Q: What is the starting design, and how does it sit on its target?

The target, Immunity protein 35 from Chryseobacterium: MKQTEDQIKKTIAKVYKDLKLDHNHQYPIQLNFWKKEDQDNRFNMDYWAGSYDYSKGFPPNEMYGNYIIAINDKDGKPLSALIFPEELRINLDKNGNYVFDK

The starting binder, a nanobody: QVQLVESGGGSVQAGGSLRLSCAASGQVEDVSIYGWFRQAPGKEREGVAALFRVIDTPYYADSVKGRFTVSLDNAKNTVYLQMNSLKPEDTALYYCAATGIITYRVFDPAKYDYWGQGTQVTVSA

A model of the two together, with the target as the first chain:
Amino acid sequence: MKQTEDQIKKTIAKVYKDLKLDHNHQYPIQLNFWKKEDQDNRFNMDYWAGSYDYSKGFPPNEMYGNYIIAINDKDGKPLSALIFPEELRINLDKNGNYVFDK
Amino acid sequence: QVQLVESGGGSVQAGGSLRLSCAASGQVEDVSIYGWFRQAPGKEREGVAALFRVIDTPYYADSVKGRFTVSLDNAKNTVYLQMNSLKPEDTALYYCAATGIITYRVFDPAKYDYWGQGTQVTVSA
């Protein structure tokens, strides 16, 4: 792991803010680390997957979804947001804000 | 700022169909979700259908699933609600709504910043 959990959590929080992803602020970011060698590794690299835990803060009858942010461990840069079933690429605009790649 | 104008409401007998339109104008590129809501007299406003624009994915309330279809015409910036197999219980004022945030709480009216004035749908027995 070349990045710390604190660095990754700060990046995910910024991605959520910049992309206007809704979340319950009472719940922490949850992280998983994927090794390049892991089966089903989607990026062929060491990466972090993280999201706020939405299940604890929402009524039972709402659509449940995690906006999972994938982050490259080597450079700490966001790769994508999973908005099930689509995985949308993330870029950095000239103002330093994260945006969806079009 | 996004402006929304609904049309296509009217009166129909049970079992009939109507198609509602919602013409969106202004900064429509900032919209992430379009929603359809309805309010019958003496009842709270409820979500009916929503469309995630960025992933082109629709969501429906259980009471309308299989009967209603939401869609978007990007060329016209117009959201449609196709309502089939209409029942008297569908009688309501129907509102189009839009928000720039991405949320799975798509039927929470508090998540929507822009609203139309509504179009009346009346379904007779």
């Amino acid at each position: 792991m070349k990045q710390t959990e604190d660095q990754i959590k700060k990046t995910i929080a910024k991605v959520y803010k910049d992309l206007k992803l809704d979340h319950n602020h009472q719940y922490p970011i949850q992280l998983n680390f994927w090794k390049k060698e892991d089966q089903d590794n989607r990026f062929n690299m060491d990466y972090w997957a993280g999201s706020y835990d939405y299940s604890k803060g929402f009524p039972p009858n709402e659509m449940y979804g995690n906006y999972i942010i994938a982050i490259n461990d080597k450079d700490g840069k966001p790769l994508s947001a999973l908005i099930f079933p689509e995985e949308l690429r993330i870029n950095l605009d000239k103002n330093g804000n994260y945006v969806f790649d079009k | 700022q996004v402006q929304l104008v609904e049309s296509g409401g009217g009166s129909v007998q049970a079992g009939g169909s109507l198609r509602l339109s919602c013409a969106a104008s202004g900064q429509v590129e900032d919209v992430s979700i379009y929603g359809w809501f309805r309010q019958a007299p003496g009842k709270e406003r409820e979500g009916v259908a929503a469309l995630f624009r960025v992933i082109d994915t629709p969501y429906y309330a259980d009471s309308v699933k299989g009967r209603f279809t939401v869609s978007l015409d990007n060329a016209k910036n117009t959201v449609y609600l196709q309502m089939n197999s209409l029942k008297p219980e569908d009688t309501a004022l129907y509102y189009c709504a839009a928000t720039g945030i991405i949320t799975y709480r798509v039927f929470d009216p508090a998540k929507y910043d822009y609203w139309g004035q509504g179009t009346q749908v009346t379904v007779s027995a």

A: Structures and binding outcomes here all come from computation, not measurement. Numbering runs sequentially along each chain, without an antibody scheme.

The binder's CDR3 loop makes most of the contacts. Its Ile102 forms backbone hydrogen bonds with target Lys20 and Asp22 and rests among target Leu21, Tyr67, Ile83 and Phe100. Binder Thr103 and Lys111 also engage Asp22, while binder Tyr104 and Arg105 reach the target's stretch from Tyr54 to Tyr67. From CDR2, Phe52, Val54, Ile55 and Tyr59 touch the target around Met63, Ile83, Glu86 and Leu88.

Q: What does mutating the binder's tyrosine 104 to phenylalanine do?

A: Predicted binding is weaker. Without its hydroxyl, the ring stays against target Tyr64, Gly65 and Tyr67, but trades target Tyr54 and Met63 for Ile83. Binder Ile55 shifts from target Ile83 to Leu88. This rearranged packing may fit less well, and the starting design stays.

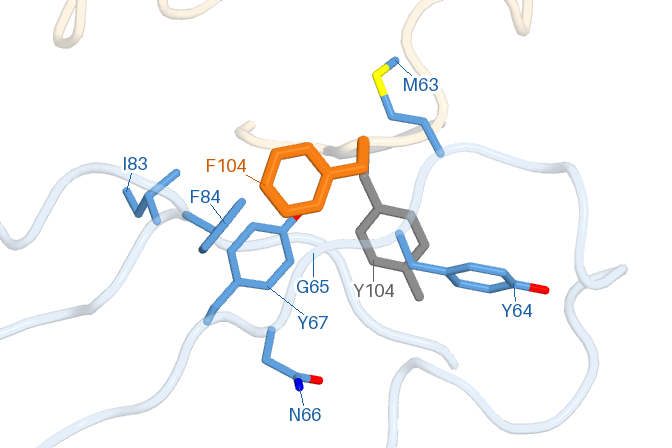
Tyrosine 104 to phenylalanine near target Tyr64 and Tyr67, with the old side chain gray, the new one orange and target residues blue. These views use one predicted model apiece and draw its polar contacts as dashes; the text goes by what most predictions agree on, which may be fewer bonds.

Q: What about isoleucine 55 to valine with isoleucine 102 to arginine?

A: The modelled interaction gets far weaker, with no reliable pose. Binder Ile55 lay against target Ile83 and Glu86, and Ile102 in a largely hydrophobic patch. Putting a charge in that patch is plausibly costly, though the two mutations cannot be separated.

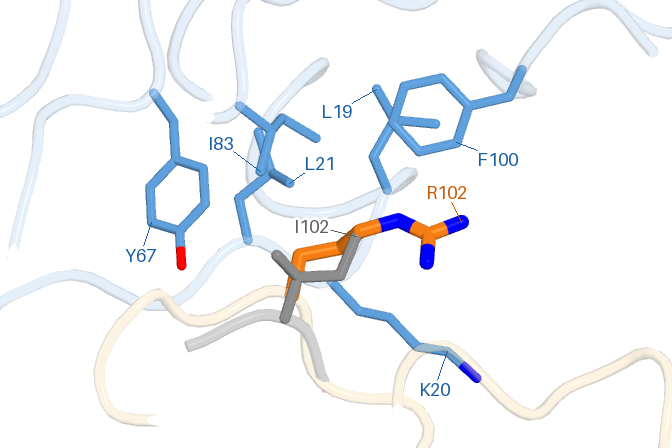
Isoleucine 102 to arginine near target Leu21, Tyr67, Ile83 and Phe100.

Q: And threonine 57 to isoleucine with tyrosine 59 to isoleucine, both in CDR2?

A: Predicted binding is much weaker, and the binder's placement becomes uncertain. Its Thr57 had no steady contact, whereas Tyr59 leaned on target Met63. Losing that ring may matter, but either mutation could be responsible.

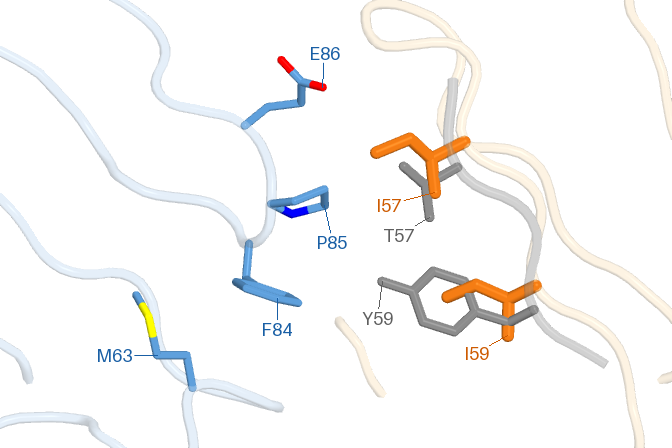
Threonine 57 and tyrosine 59, each to isoleucine, near target Met63 and Phe84.

Q: How does isoleucine 55 to methionine fare with threonine 103 to alanine?

A: The modelled interaction gets much weaker, leaving no dependable structure. Alanine cannot make binder Thr103's hydrogen bond to target Asp22, and methionine puts a longer, more flexible chain beside target Ile83. Both could contribute.

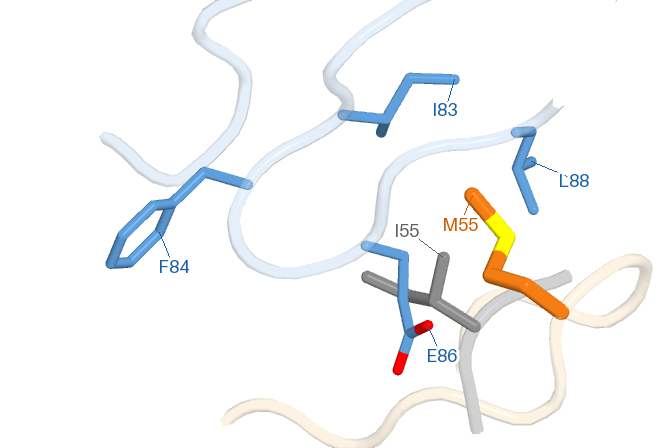
Isoleucine 55 to methionine near target Ile83, Glu86 and Leu88.

Q: What happens with tyrosine 59 to isoleucine and threonine 103 to valine?

A: Far weaker predicted binding, without a settled pose. Valine keeps threonine's shape but lacks a hydroxyl to offer target Asp22. The ring against target Met63 disappears too, so neither loss is isolated.

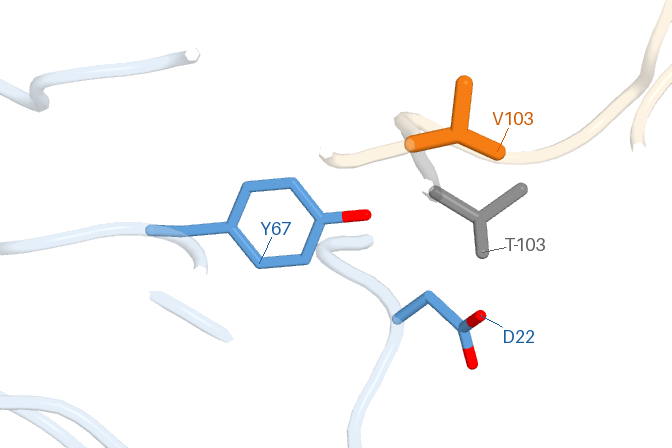
Threonine 103 to valine near target Asp22 and Tyr67.

Q: And tyrosine 59 to glycine by itself?

A: Predicted binding is far weaker, and the complex cannot be modelled with confidence. Glycine leaves no side chain to meet target Met63 and makes the backbone more flexible. Together with the isoleucine variants, this suggests the tyrosine supports that contact or the binder's local shape.

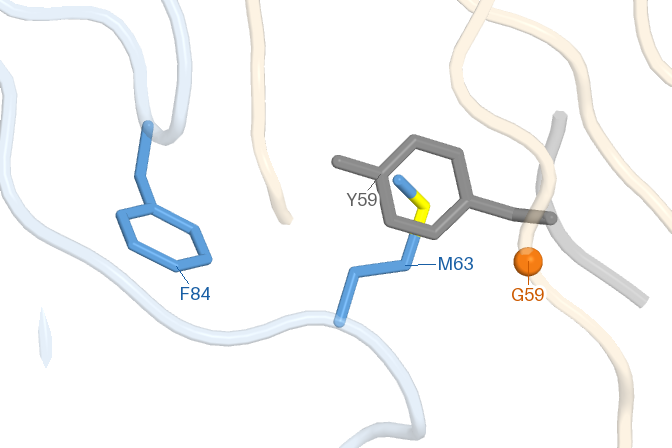
Tyrosine 59 to glycine near target Met63 and Phe84.

Q: What does phenylalanine 52 to asparagine do in CDR2?

A: The modelled interaction gets stronger. Binder Phe52 rested on target Ile83, while the smaller, polar asparagine has no lasting target contact. Binder Tyr104, however, gains a hydrogen bond to the backbone of target Phe84. Removing the bulky ring may give CDR3 room to settle. This becomes the best design so far, and Asn52 is carried forward.

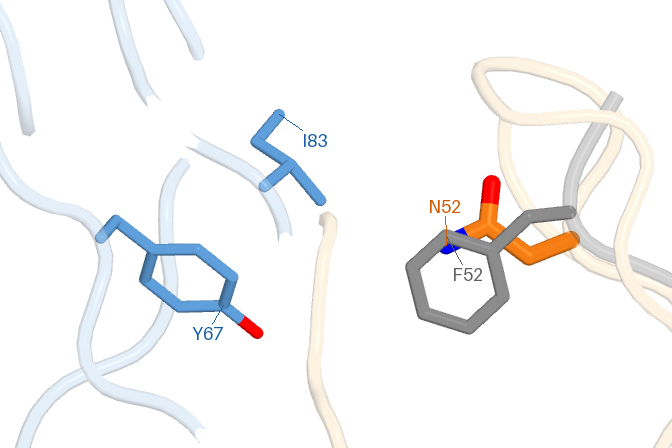
Phenylalanine 52 to asparagine near target Tyr67 and Ile83.

Q: On that design, what about isoleucine 102 to leucine?

A: Predicted binding is about the same. Leucine keeps the backbone hydrogen bonds and the packing on target Leu21 and Phe100, but no longer packs against target Tyr67 and Ile83. A hydrophobic side chain of similar size seems sufficient. Ile102 stays.

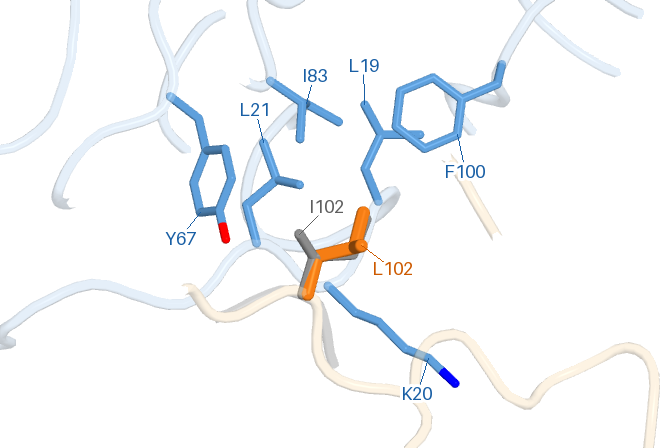
Isoleucine 102 to leucine near target Leu21, Tyr67, Ile83 and Phe100.

Q: And threonine 103 to asparagine with arginine 105 to asparagine?

A: The modelled interaction gets far weaker, and no trustworthy pose emerges. Binder Thr103 bonded to target Asp22 and Tyr67, and Arg105 lay on target Phe58. Asparagine is polar but differs from threonine in geometry and from arginine in reach and charge, so either change could matter.

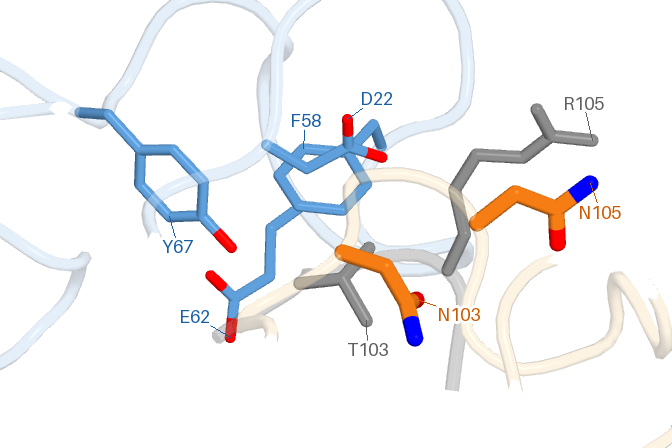
Threonine 103 and arginine 105, each to asparagine, near target Asp22, Phe58, Glu62 and Tyr67.

Q: What follows from serine 32 to leucine, in CDR1, with tyrosine 104 to leucine?

A: Weaker predicted binding. Binder Leu32 only grazes target Lys20, where serine made no steady contact. Binder Leu104 keeps target Tyr64 and Tyr67 but loses Tyr54, Gly65 and the bond to Phe84. Binder Ile102 also loses its backbone bond to Tyr67. These uncompensated losses may explain the result, and the pair is dropped.

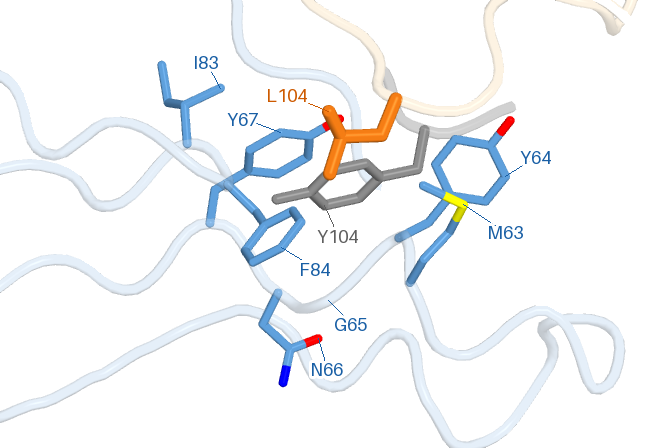
Tyrosine 104 to leucine near target Tyr64, Gly65, Tyr67 and Phe84.

Q: How about isoleucine 55 to leucine?

A: The modelled interaction gets weaker, so Ile55 remains. Leucine touches the same target residues, Ile83 and Glu86, and binder Tyr104 even adds a contact with Ile83. The contacts do not explain this outcome.

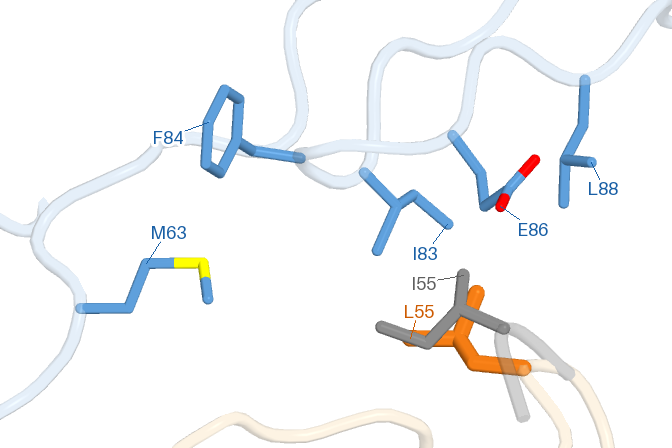
Isoleucine 55 to leucine near target Ile83 and Glu86.

Q: What does threonine 103 to leucine do alone?

A: Predicted binding is much weaker, with the binder's position unresolved. A larger, nonpolar side chain replaces the one that hydrogen bonded to target Asp22. This step isolates position 103 and suggests that threonine's small size, its hydroxyl or both are needed there.

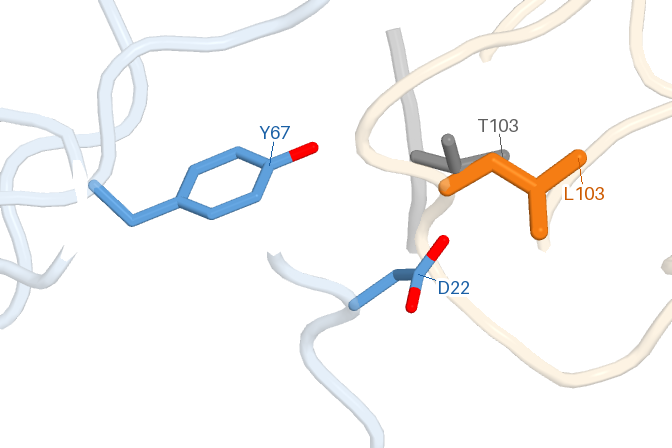
Threonine 103 to leucine near target Asp22 and Tyr67.

Q: And tyrosine 59 to arginine with isoleucine 102 to arginine?

A: The modelled interaction gets much weaker, without a credible pose. Charged side chains replace the ring on target Met63 and the isoleucine among target Leu21, Ile83 and Phe100. Both sites seem ill suited to charge, though their shares are unknown.

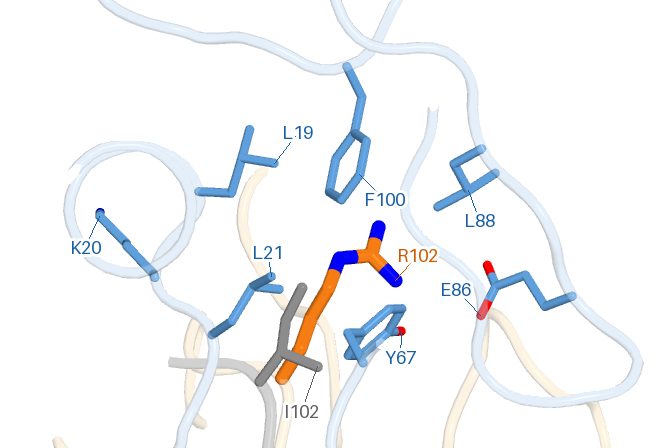
Isoleucine 102 to arginine near target Leu21, Tyr67 and Phe100.

Q: What does tyrosine 104 to phenylalanine do with Asn52 present?

A: Predicted binding is essentially unchanged, and Tyr104 is kept. Phenylalanine gives up target Tyr54 and the bond to Phe84 but picks up target Met63 and Ile83, which may compensate. The same mutation weakened predicted binding in the starting design, so its effect depends on the surroundings.

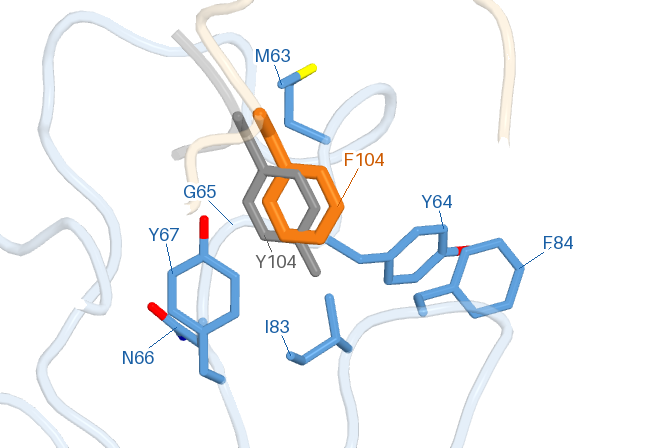
Tyrosine 104 to phenylalanine near target Met63, Tyr67, Ile83 and Phe84.

Q: What about isoleucine 102 to tryptophan with lysine 111 to asparagine?

A: Predicted binding is far weaker, and no convincing pose remains. Tryptophan may be too bulky for the space by target Leu21 and Phe100, while neutral asparagine cannot keep binder Lys111's salt bridge with target Asp22. Neither effect is tested alone.

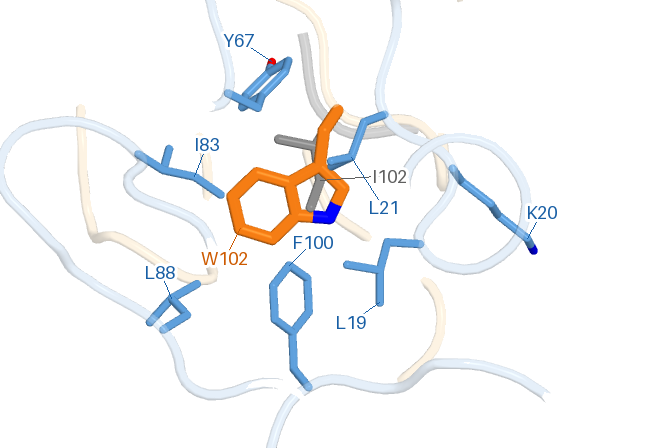
Isoleucine 102 to tryptophan near target Leu21, Tyr67, Ile83 and Phe100.

Q: And tyrosine 104 to glutamine with arginine 105 to lysine?

A: The modelled interaction gets stronger. Binder Gln104 gives up target Tyr54, the packing on Tyr67 and the bond to Phe84, but forms a backbone-to-backbone hydrogen bond with target Tyr64. Binder Lys105 leaves target Phe58 to lie on Tyr64 and bond to the backbone of target Asn61. Binder Thr103 also bonds to Tyr64's backbone, although Ile102 loses its bond to Tyr67.

The slimmer side chains may let CDR3 fit closer to the target's main chain. The credit belongs to the pair, and both mutations enter the best design so far.

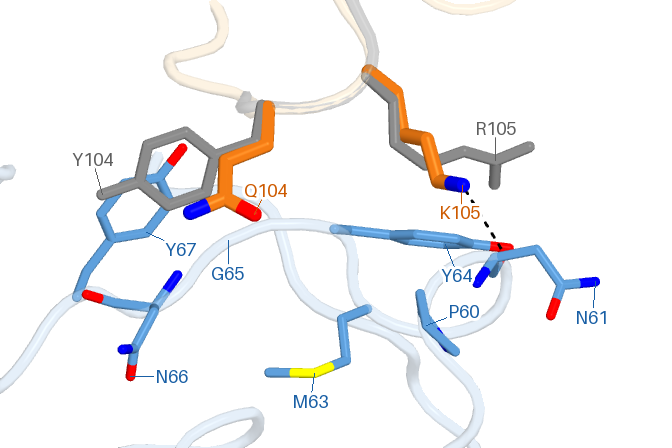
Tyrosine 104 to glutamine and arginine 105 to lysine near target Asn61, Tyr64, Gly65 and Tyr67.

Q: From there, what about glycine 100 to proline with isoleucine 101 to leucine?

A: Predicted binding is weaker, so neither is adopted. Binder Pro100 rests on target Lys20, which glycine only brushed, and Leu101 keeps isoleucine's contact with target Asp22. Further along, binder Thr103 and Gln104 lose their bonds to target Tyr64, and Lys105 its bond to target Asn61. The pair seems to shift the loop.

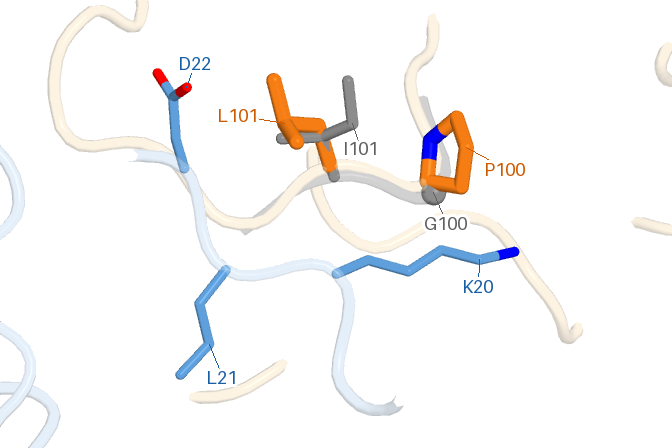
Glycine 100 to proline and isoleucine 101 to leucine near target Lys20, Leu21 and Asp22.

Q: And glycine 100 to proline alone?

A: The modelled interaction holds about level, and Gly100 stays. Proline again meets target Lys20, this time with the loop's hydrogen bonds intact. That points to Leu101, alone or combined with proline, as the cause of the previous loss.

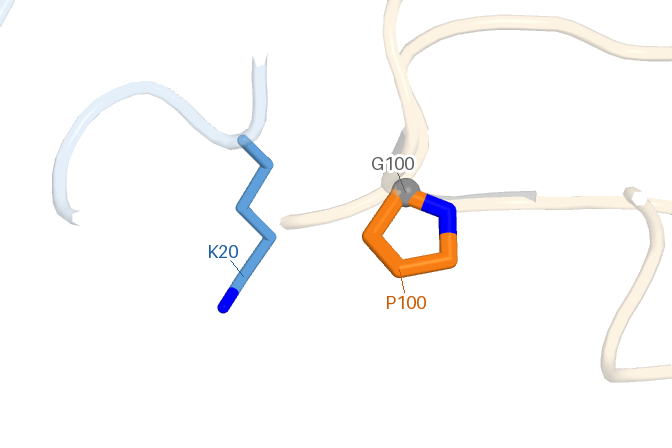
Glycine 100 to proline near target Lys20.

Q: What happens with isoleucine 102 to leucine and threonine 103 to valine?

A: Predicted binding is much weaker, with no reliable placement. Binder Ile102 filled the hydrophobic patch, and Thr103 bonded to target Asp22, Tyr64 and Tyr67. Leucine at 102 was tolerated in an earlier design, so the missing hydroxyl at 103 is the likelier cause, though unproven.

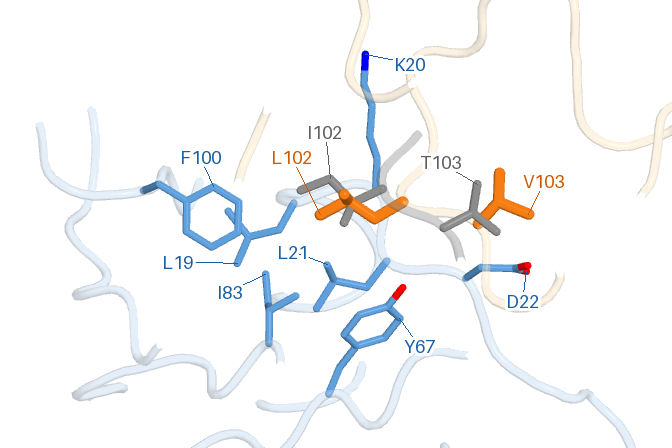
Isoleucine 102 to leucine and threonine 103 to valine near target Leu21, Asp22, Tyr67 and Phe100.

Q: Which design is best overall?

A: The one combining phenylalanine 52 to asparagine, tyrosine 104 to glutamine and arginine 105 to lysine. Its predicted binding is far stronger than the starting design's, with moderate confidence in the modelled interface.

Its sequence: QVQLVESGGGSVQAGGSLRLSCAASGQVEDVSIYGWFRQAPGKEREGVAALNRVIDTPYYADSVKGRFTVSLDNAKNTVYLQMNSLKPEDTALYYCAATGIITQKVFDPAKYDYWGQGTQVTVSA

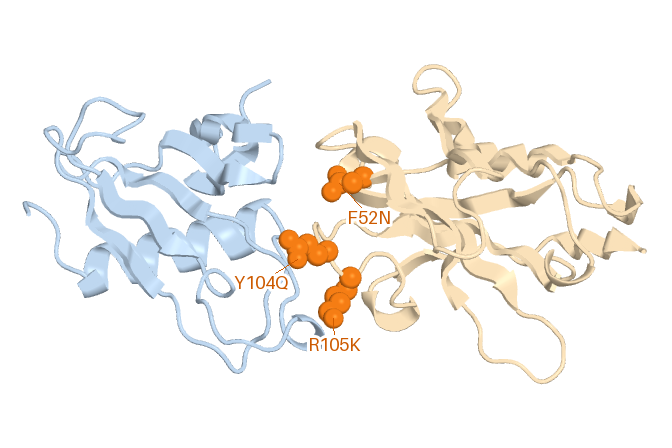
The whole final complex, with the target pale blue, the binder pale orange and side chains that differ from the start as orange spheres.

Q: What does this target want from a binder?

A: The predictions favor a CDR3 that hydrogen bonds to the target's backbone at Lys20, Asp22, Asn61 and Tyr64. Binder position 102 suits a medium hydrophobic side chain, isoleucine or leucine, against target Leu21 and Phe100. Position 103 suits threonine, whose hydroxyl can serve target Asp22, alongside Lys111's salt bridge and Ile101's packing. Glutamine and lysine work as a pair at 104 and 105, against target Tyr64.

In CDR2, the predictions favor asparagine over phenylalanine at 52, isoleucine at 55 against target Ile83 and Glu86, and keeping Tyr59, although it has no steady contact in the final model. They argue against replacing Thr103 or Tyr59 and, on the evidence of paired mutations only, against charge or great bulk at 102 and changes that pull CDR3 from the target's backbone.